User: What surface of the target does this binder cover? The target is ribosomal protein L18e from a DPANN archaeon, and the binder is a 63-residue minibinder.

Target: MNEISKTTLKKRSKNKTAPELVETISLALKNPAWLSVTKILSGPTRSFSAINLDNIDSKTKAGDTVLIPGKVLSKGELTKKLRIVALSFSEKVKEKVKESKSELVTILEEIKKNPKFEGIKLITNTK

Starting binder: SLIMEVERMLSQAKTMDEFYDIADEVLRMIFEGPVSREEREEAIALIFKYRRIVEEREAAAAQ

Predicted complex (target, then binder):
Amino acid sequence: MNEISKTTLKKRSKNKTAPELVETISLALKNPAWLSVTKILSGPTRSFSAINLDNIDSKTKAGDTVLIPGKVLSKGELTKKLRIVALSFSEKVKEKVKESKSELVTILEEIKKNPKFEGIKLITNTK
Amino acid sequence: SLIMEVERMLSQAKTMDEFYDIADEVLRMIFEGPVSREEREEAIALIFKYRRIVEEREAAAAQ
Repeated sequence: MNEISKTTLKKRSKNKTAPELVETISLALKNPAWLSVTKILSGPTRSFSAINLDNIDSKTKAGDTVLIPGKVLSKGELTKKLRIVALSFSEKVKEKVKESKSELVTILEEIKKNPKFEGIKLITNTK
Repeated sequence: SLIMEVERMLSQAKTMDEFYDIADEVLRMIFEGPVSREEREEAIALIFKYRRIVEEREAAAAQ
């Protein structure tokens, strides 16, 4: 087994969230201020964060922009207006944030708007 | 092997622009292609290794 052709590689894998994750990592890699996020997202999935709304709410002030390198989960409530940046959001999170008028943004979108990583509070499971 | 091919590709970059183009191809190979978790992790480590190498070369050449 010596080399893998480009054709073989393309035929094997096609999918789903992988292209969006690849696009996110690629763009983050080009923006040095996002290096710590880049390293998390390019690493093993078990290193991604999974953080509930009540934990986000307890660590934030109204108007904050926070980034979770991973998934936002729906336990608890938000009591204030936030901009929440993450890789993905559960469907229930999308419904719950309408009441606090919080904004949900993907990491890919945020890198495009904010390549210098300014004003973002990073929240991880490990702190 | 895949890891030898990835390192060969990354070692060709002389500028950061070239590095980003090659890294994009490597990322596509390892996330879209038939690779093991260990191979993906090794390729990612090589991306960061060569990012530093190319960045340092570019900084030195600018002085």

Advisor: Its second and third helices cover a largely helical patch, where the target's nonpolar Val22, Ile25, Leu29 and Leu35 sit among polar Ser26, Lys30 and Ser42. All structures and binding outcomes here are computed estimates, not measurements. Each trial is compared with the template, the best design so far.

User: True or false: E32N would cost the binder some predicted binding.

Advisor: False; it gains binding and becomes the template. Glu32, on helix 2, hydrogen-bonds to target Ser13 through a backbone atom, whereas neutral Asn32 rests against target Thr17. The binder shifts, bringing its Phe48 onto target Leu29 and breaking its Asp24 salt bridge to target Lys30. The gain may reflect this overall reseating.

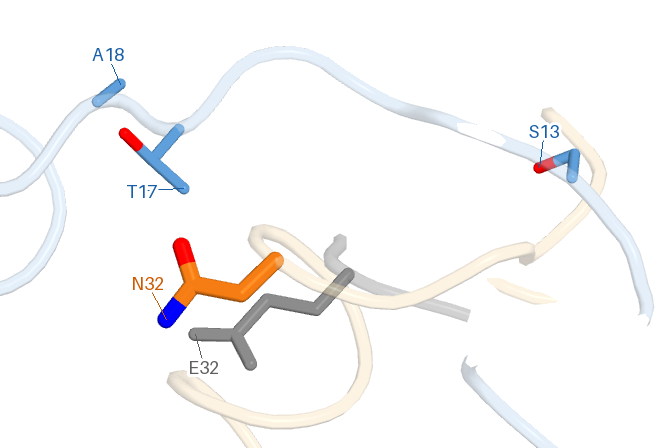
E32N near target Ser13, Thr17 and Ala18, with the old side chain gray, the new orange and target residues blue. Dashes in these pictures mark polar contacts in a single prediction; a bond that most other predictions lack is treated as absent in the text.

User: Does A23L make this binder stickier?

Advisor: No, it is predicted to be far less sticky. Ala23, on helix 2, only grazes target Leu29, and leucine yields no reliable pose. There may be little room here.

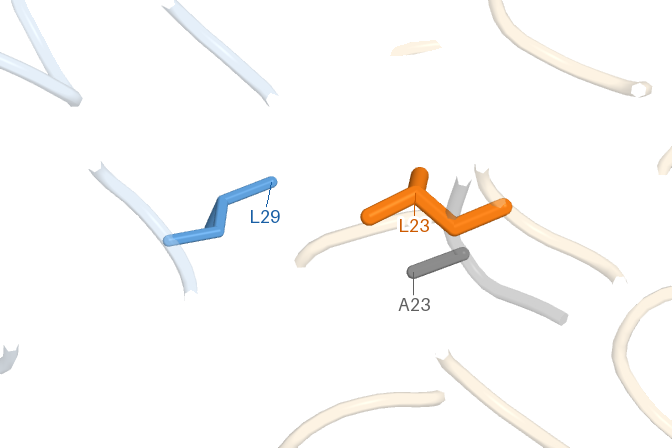
A23L beside target Leu29.

User: Explain what R37I does to binding.

Advisor: It impairs predicted binding. Arg37, on helix 3, lies near the target's similarly charged Arg46. Isoleucine removes that apparent repulsion but finds no lasting contact, and the binder moves. The contacts leave the loss unexplained.

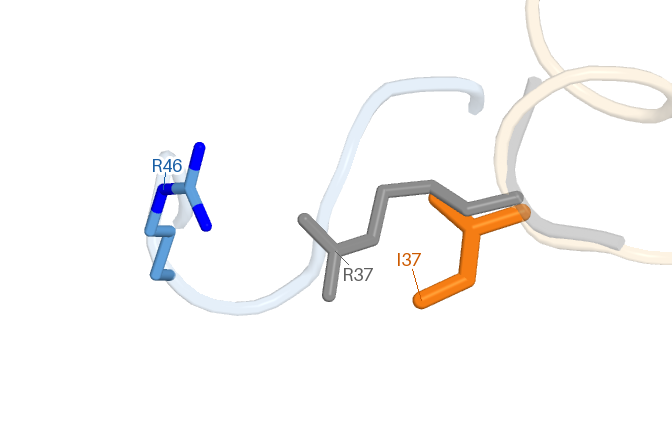
R37I near target Arg46.

User: True or false: R8Q with G33I would cost some binding.

Advisor: True, predicted binding drops. Neither position, in helix 1 and a loop respectively, holds a contact before or after. The pose changes, setting binder Glu25 against target Lys6 and binder Arg28 against target Ser13. Losing a flexible glycine might matter, but the edits cannot be separated.

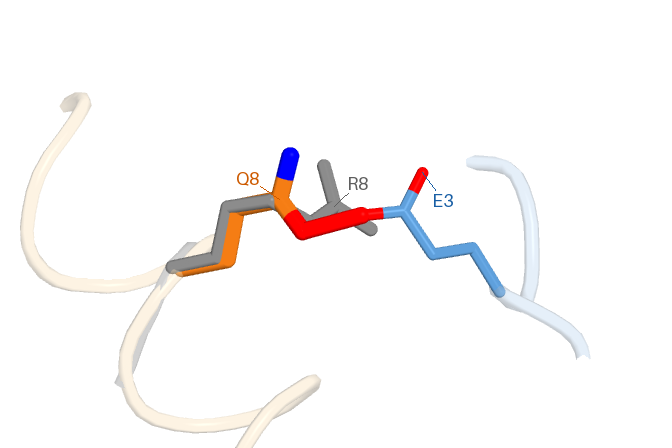
R8Q near target Glu3, with the old binder overlaid on the new pose.

User: Does Y20W make the binder stickier?

Advisor: No, far less sticky in the prediction. Tyr20, on helix 2, lies against target Lys30. Tryptophan leaves no dependable pose, perhaps because its double ring fits poorly.

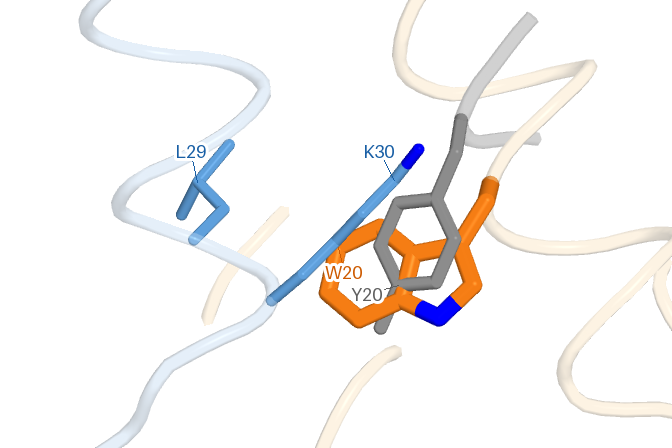
Y20W beside target Leu29 and Lys30.

User: Explain what A23F does.

Advisor: It severely impairs predicted binding. Alanine's light touch on target Leu29 gives way to an uncertain pose, as with leucine, suggesting this position needs to stay small.

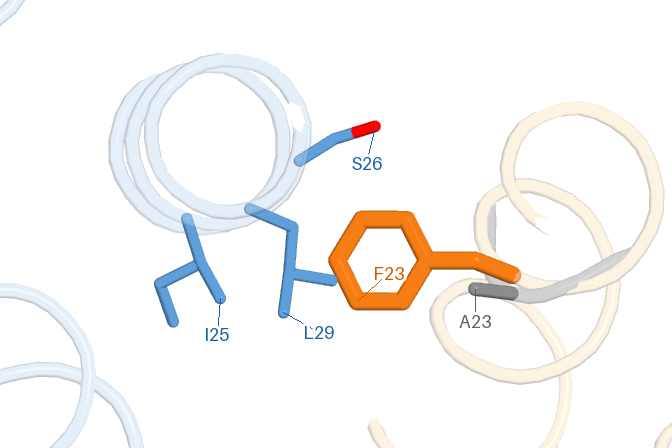
A23F overlaid on the earlier pose, near target Ile25, Ser26 and Leu29.

User: True or false: E25K with N32I would cost some binding.

Advisor: False; predicted binding improves, and both edits enter the template. Binder position 25, on helix 2, has no persistent contact with either charge. Position 32 trades target Thr17 for a brush with target Pro19 as the pose shifts. Isoleucine suits proline's nonpolar ring, but neither edit can be credited alone.

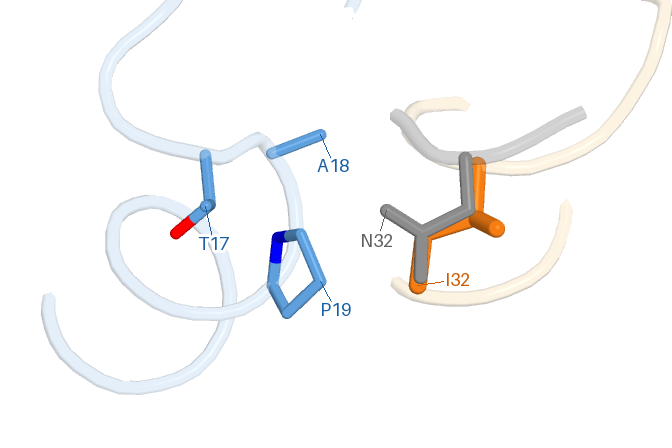
N32I near target Thr17, Ala18 and Pro19.

User: Does I47M make the binder stickier?

Advisor: No, it is modelled as much less sticky. Ile47, on helix 3, presses against target Leu29, and methionine loses that contact. The binder moves, its Arg28 leaving target Val22 and its Phe31 leaving target Ser42. The branched, less flexible isoleucine probably helps seat it.

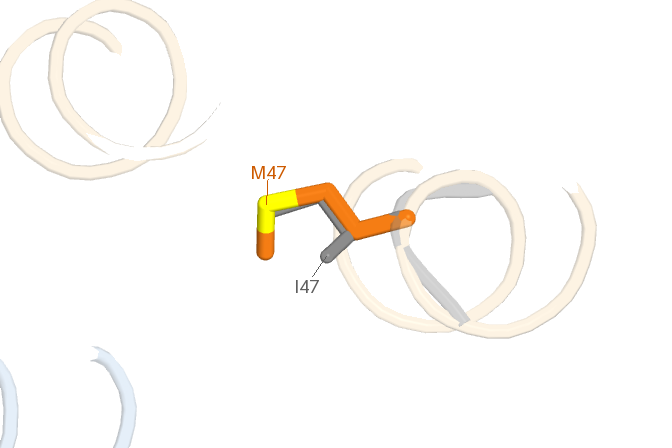
I47M, with the old binder overlaid on the new pose.

User: Explain what R28D with F31Y does.

Advisor: The pair sharply impairs predicted binding. On helix 2, Arg28 lies along target Val22, which the shorter aspartate scarcely reaches. Phe31 covers target Leu21, Val22, Ile25 and Ser42; tyrosine hydrogen-bonds to the Ser42 backbone but loses Leu21. Either edit could be responsible, since both reduce nonpolar contact.

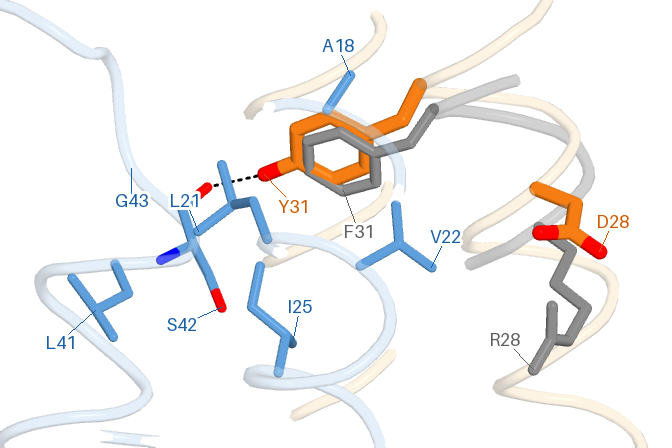
F31Y and R28D near target Leu21, Val22, Ile25 and Ser42.

User: True or false: Y20W would cost the current template some binding.

Advisor: True, the predicted loss is again large. Tyrosine's contact with target Lys30 gives way to no trustworthy pose, so the intolerance persists across templates.

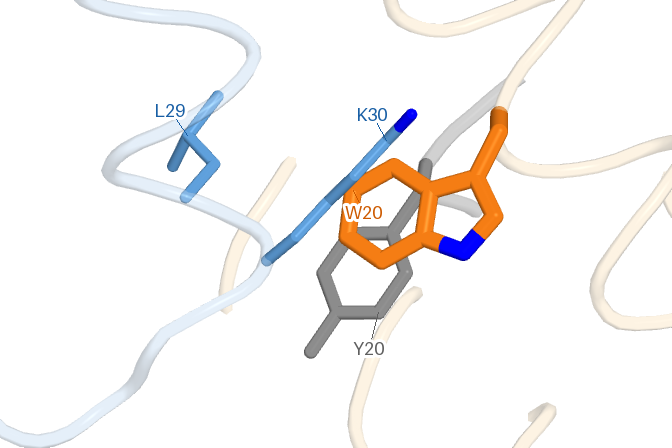
Y20W near target Leu29 and Lys30.

User: Does D24L with F31I make the binder stickier?

Advisor: No, less sticky by prediction. Asp24, on helix 2, hydrogen-bonds to target Ser26, while leucine merely skims Ser26 and Val22. Ile31 keeps only Val22 of the phenylalanine's target partners. Both edits give something up, so the cause is unresolved.

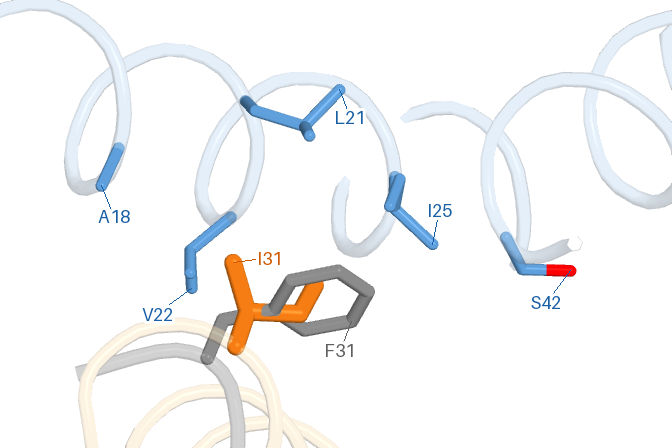
F31I near target Leu21, Val22, Ile25 and Ser42.

User: Explain what D24Y does.

Advisor: It enhances predicted binding and joins the template. In place of aspartate's bond to target Ser26, tyrosine spreads over target Val22, Glu23 and Ser26 and hydrogen-bonds to Glu23. A broad ring with a polar tip seems to suit this mixed surface, even though binder Arg28 loses its packing on Val22.

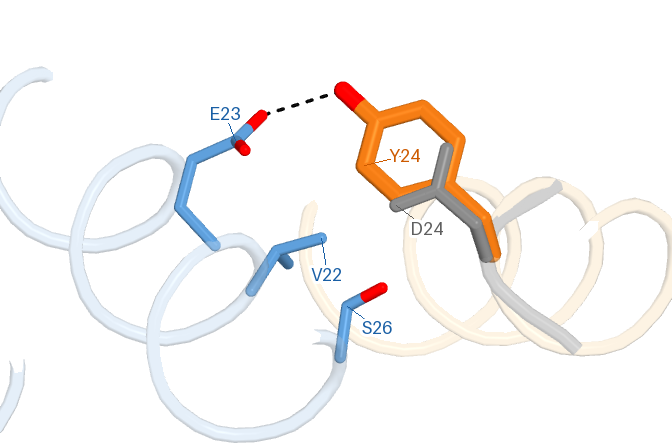
D24Y beside target Val22, Glu23 and Ser26.

User: True or false: I44L would cost some binding.

Advisor: True, some predicted binding is lost. Both side chains reach from helix 3 to target Ser42, so the contacts don't explain it; branching may matter.

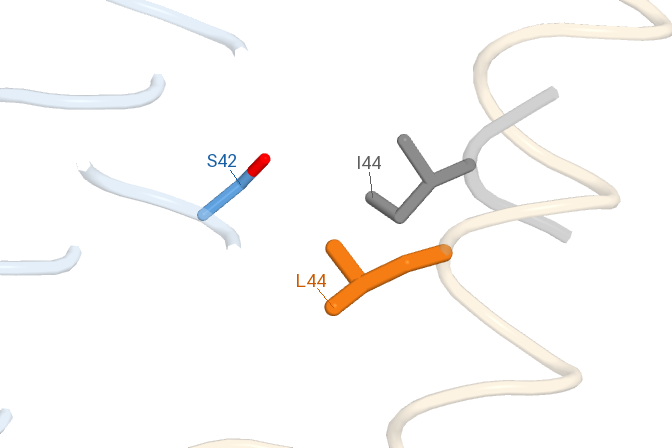
I44L beside target Ser42.

User: Does F48D make the binder stickier?

Advisor: No, it is expected to be far less sticky. Phe48, on helix 3, nestles among target Leu29, Leu35, Thr38 and Lys39. Small, charged aspartate holds none of them. As the binder shifts, its Tyr24 leaves target Ser26 and its Arg51 loses a hydrogen bond to the target's Leu29 backbone. The ring appears to be an anchor.

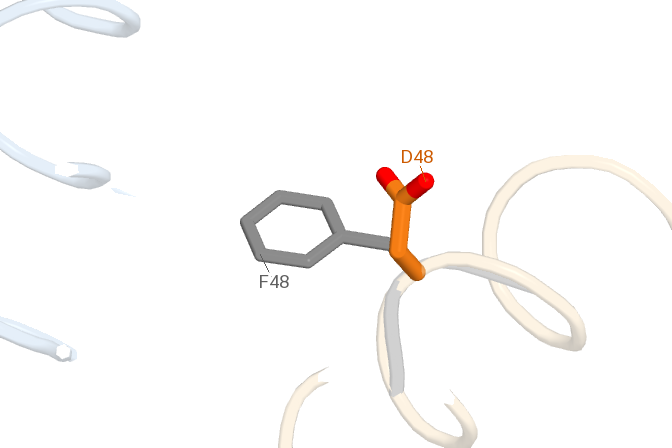
F48D, with the old binder overlaid on the new pose.

User: Explain what R28K with I44L does.

Advisor: It impairs predicted binding. Lys28 grazes target Val22 as arginine does, and Leu44 still meets target Ser42. I44L is unfavorable alone, so it may account for the loss.

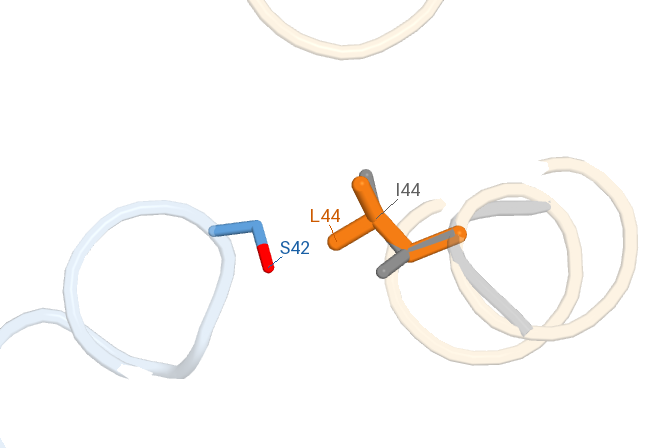
I44L near target Ser42, with the old binder overlaid on the new pose.

User: True or false: E41M would cost some binding.

Advisor: False; predicted binding is about the same, and the template stays. Glu41, on helix 3, only brushes target Pro44 and Arg46, and methionine makes no stable contact, so little seems at stake.

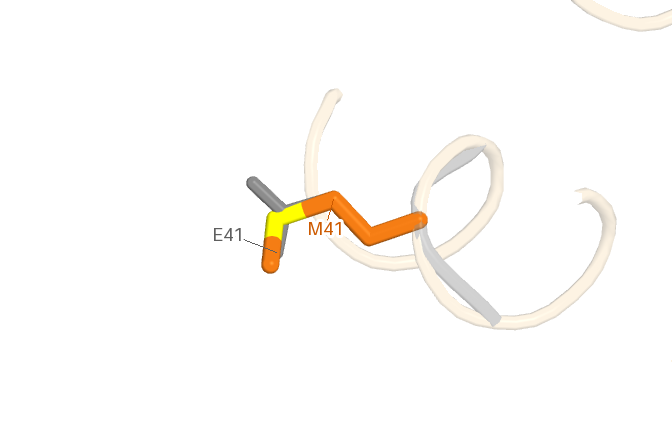
E41M, with the old binder overlaid on the new pose.

User: Does R37L with F48I make the binder stickier?

Advisor: No, the prediction is less sticky. Leu37 exchanges the like-charge encounter with target Arg46 for contact with target Pro44, but Ile48 loses the ring's hold on target Leu29, Leu35, Thr38 and Lys39. That loss resembles F48D, though neither edit is isolated.

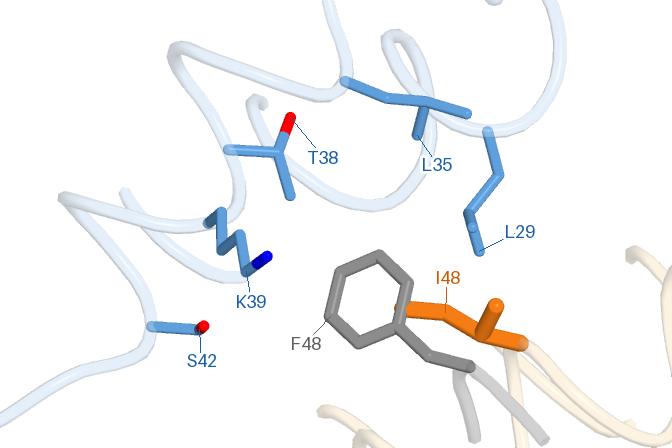
F48I near target Leu29, Leu35, Thr38, Lys39 and Ser42.

User: Which design is best overall?

Advisor: The one carrying D24Y, E25K and E32I. It has a confidently modelled interface and far better predicted binding than the start.

Final binder: SLIMEVERMLSQAKTMDEFYDIAYKVLRMIFIGPVSREEREEAIALIFKYRRIVEEREAAAAQ

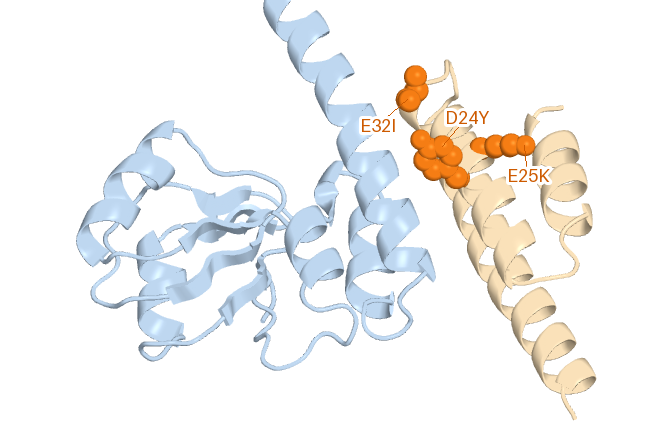
The final complex, with the target pale blue, the binder pale orange and side chains differing from the start as orange spheres.

User: What does this target want from a binder?

Advisor: The predictions favor well-fitted nonpolar and aromatic side chains. On binder helix 2, that means Tyr20 against target Leu29 and Lys30, Tyr24 bonding to target Glu23, Leu27 on target Ile25 and Ser26, and Phe31 over target Leu21, Val22 and Ile25. Ile32 adds contact with target Pro19. Leu27 is untested, and positions 25 and 31 change only in paired edits.

On helix 3, they favor branched Ile44 at target Ser42, Ile47 at target Leu29, and the Phe48 ring between target Leu29 and Lys39, with the untested Arg51 bonding to the Leu29 backbone.

They disfavor bulk at binder position 23, tryptophan at 20, leucine at 44, methionine at 47 and giving up the ring at 48. They also favor keeping Arg37, despite its like-charged neighbor on the target.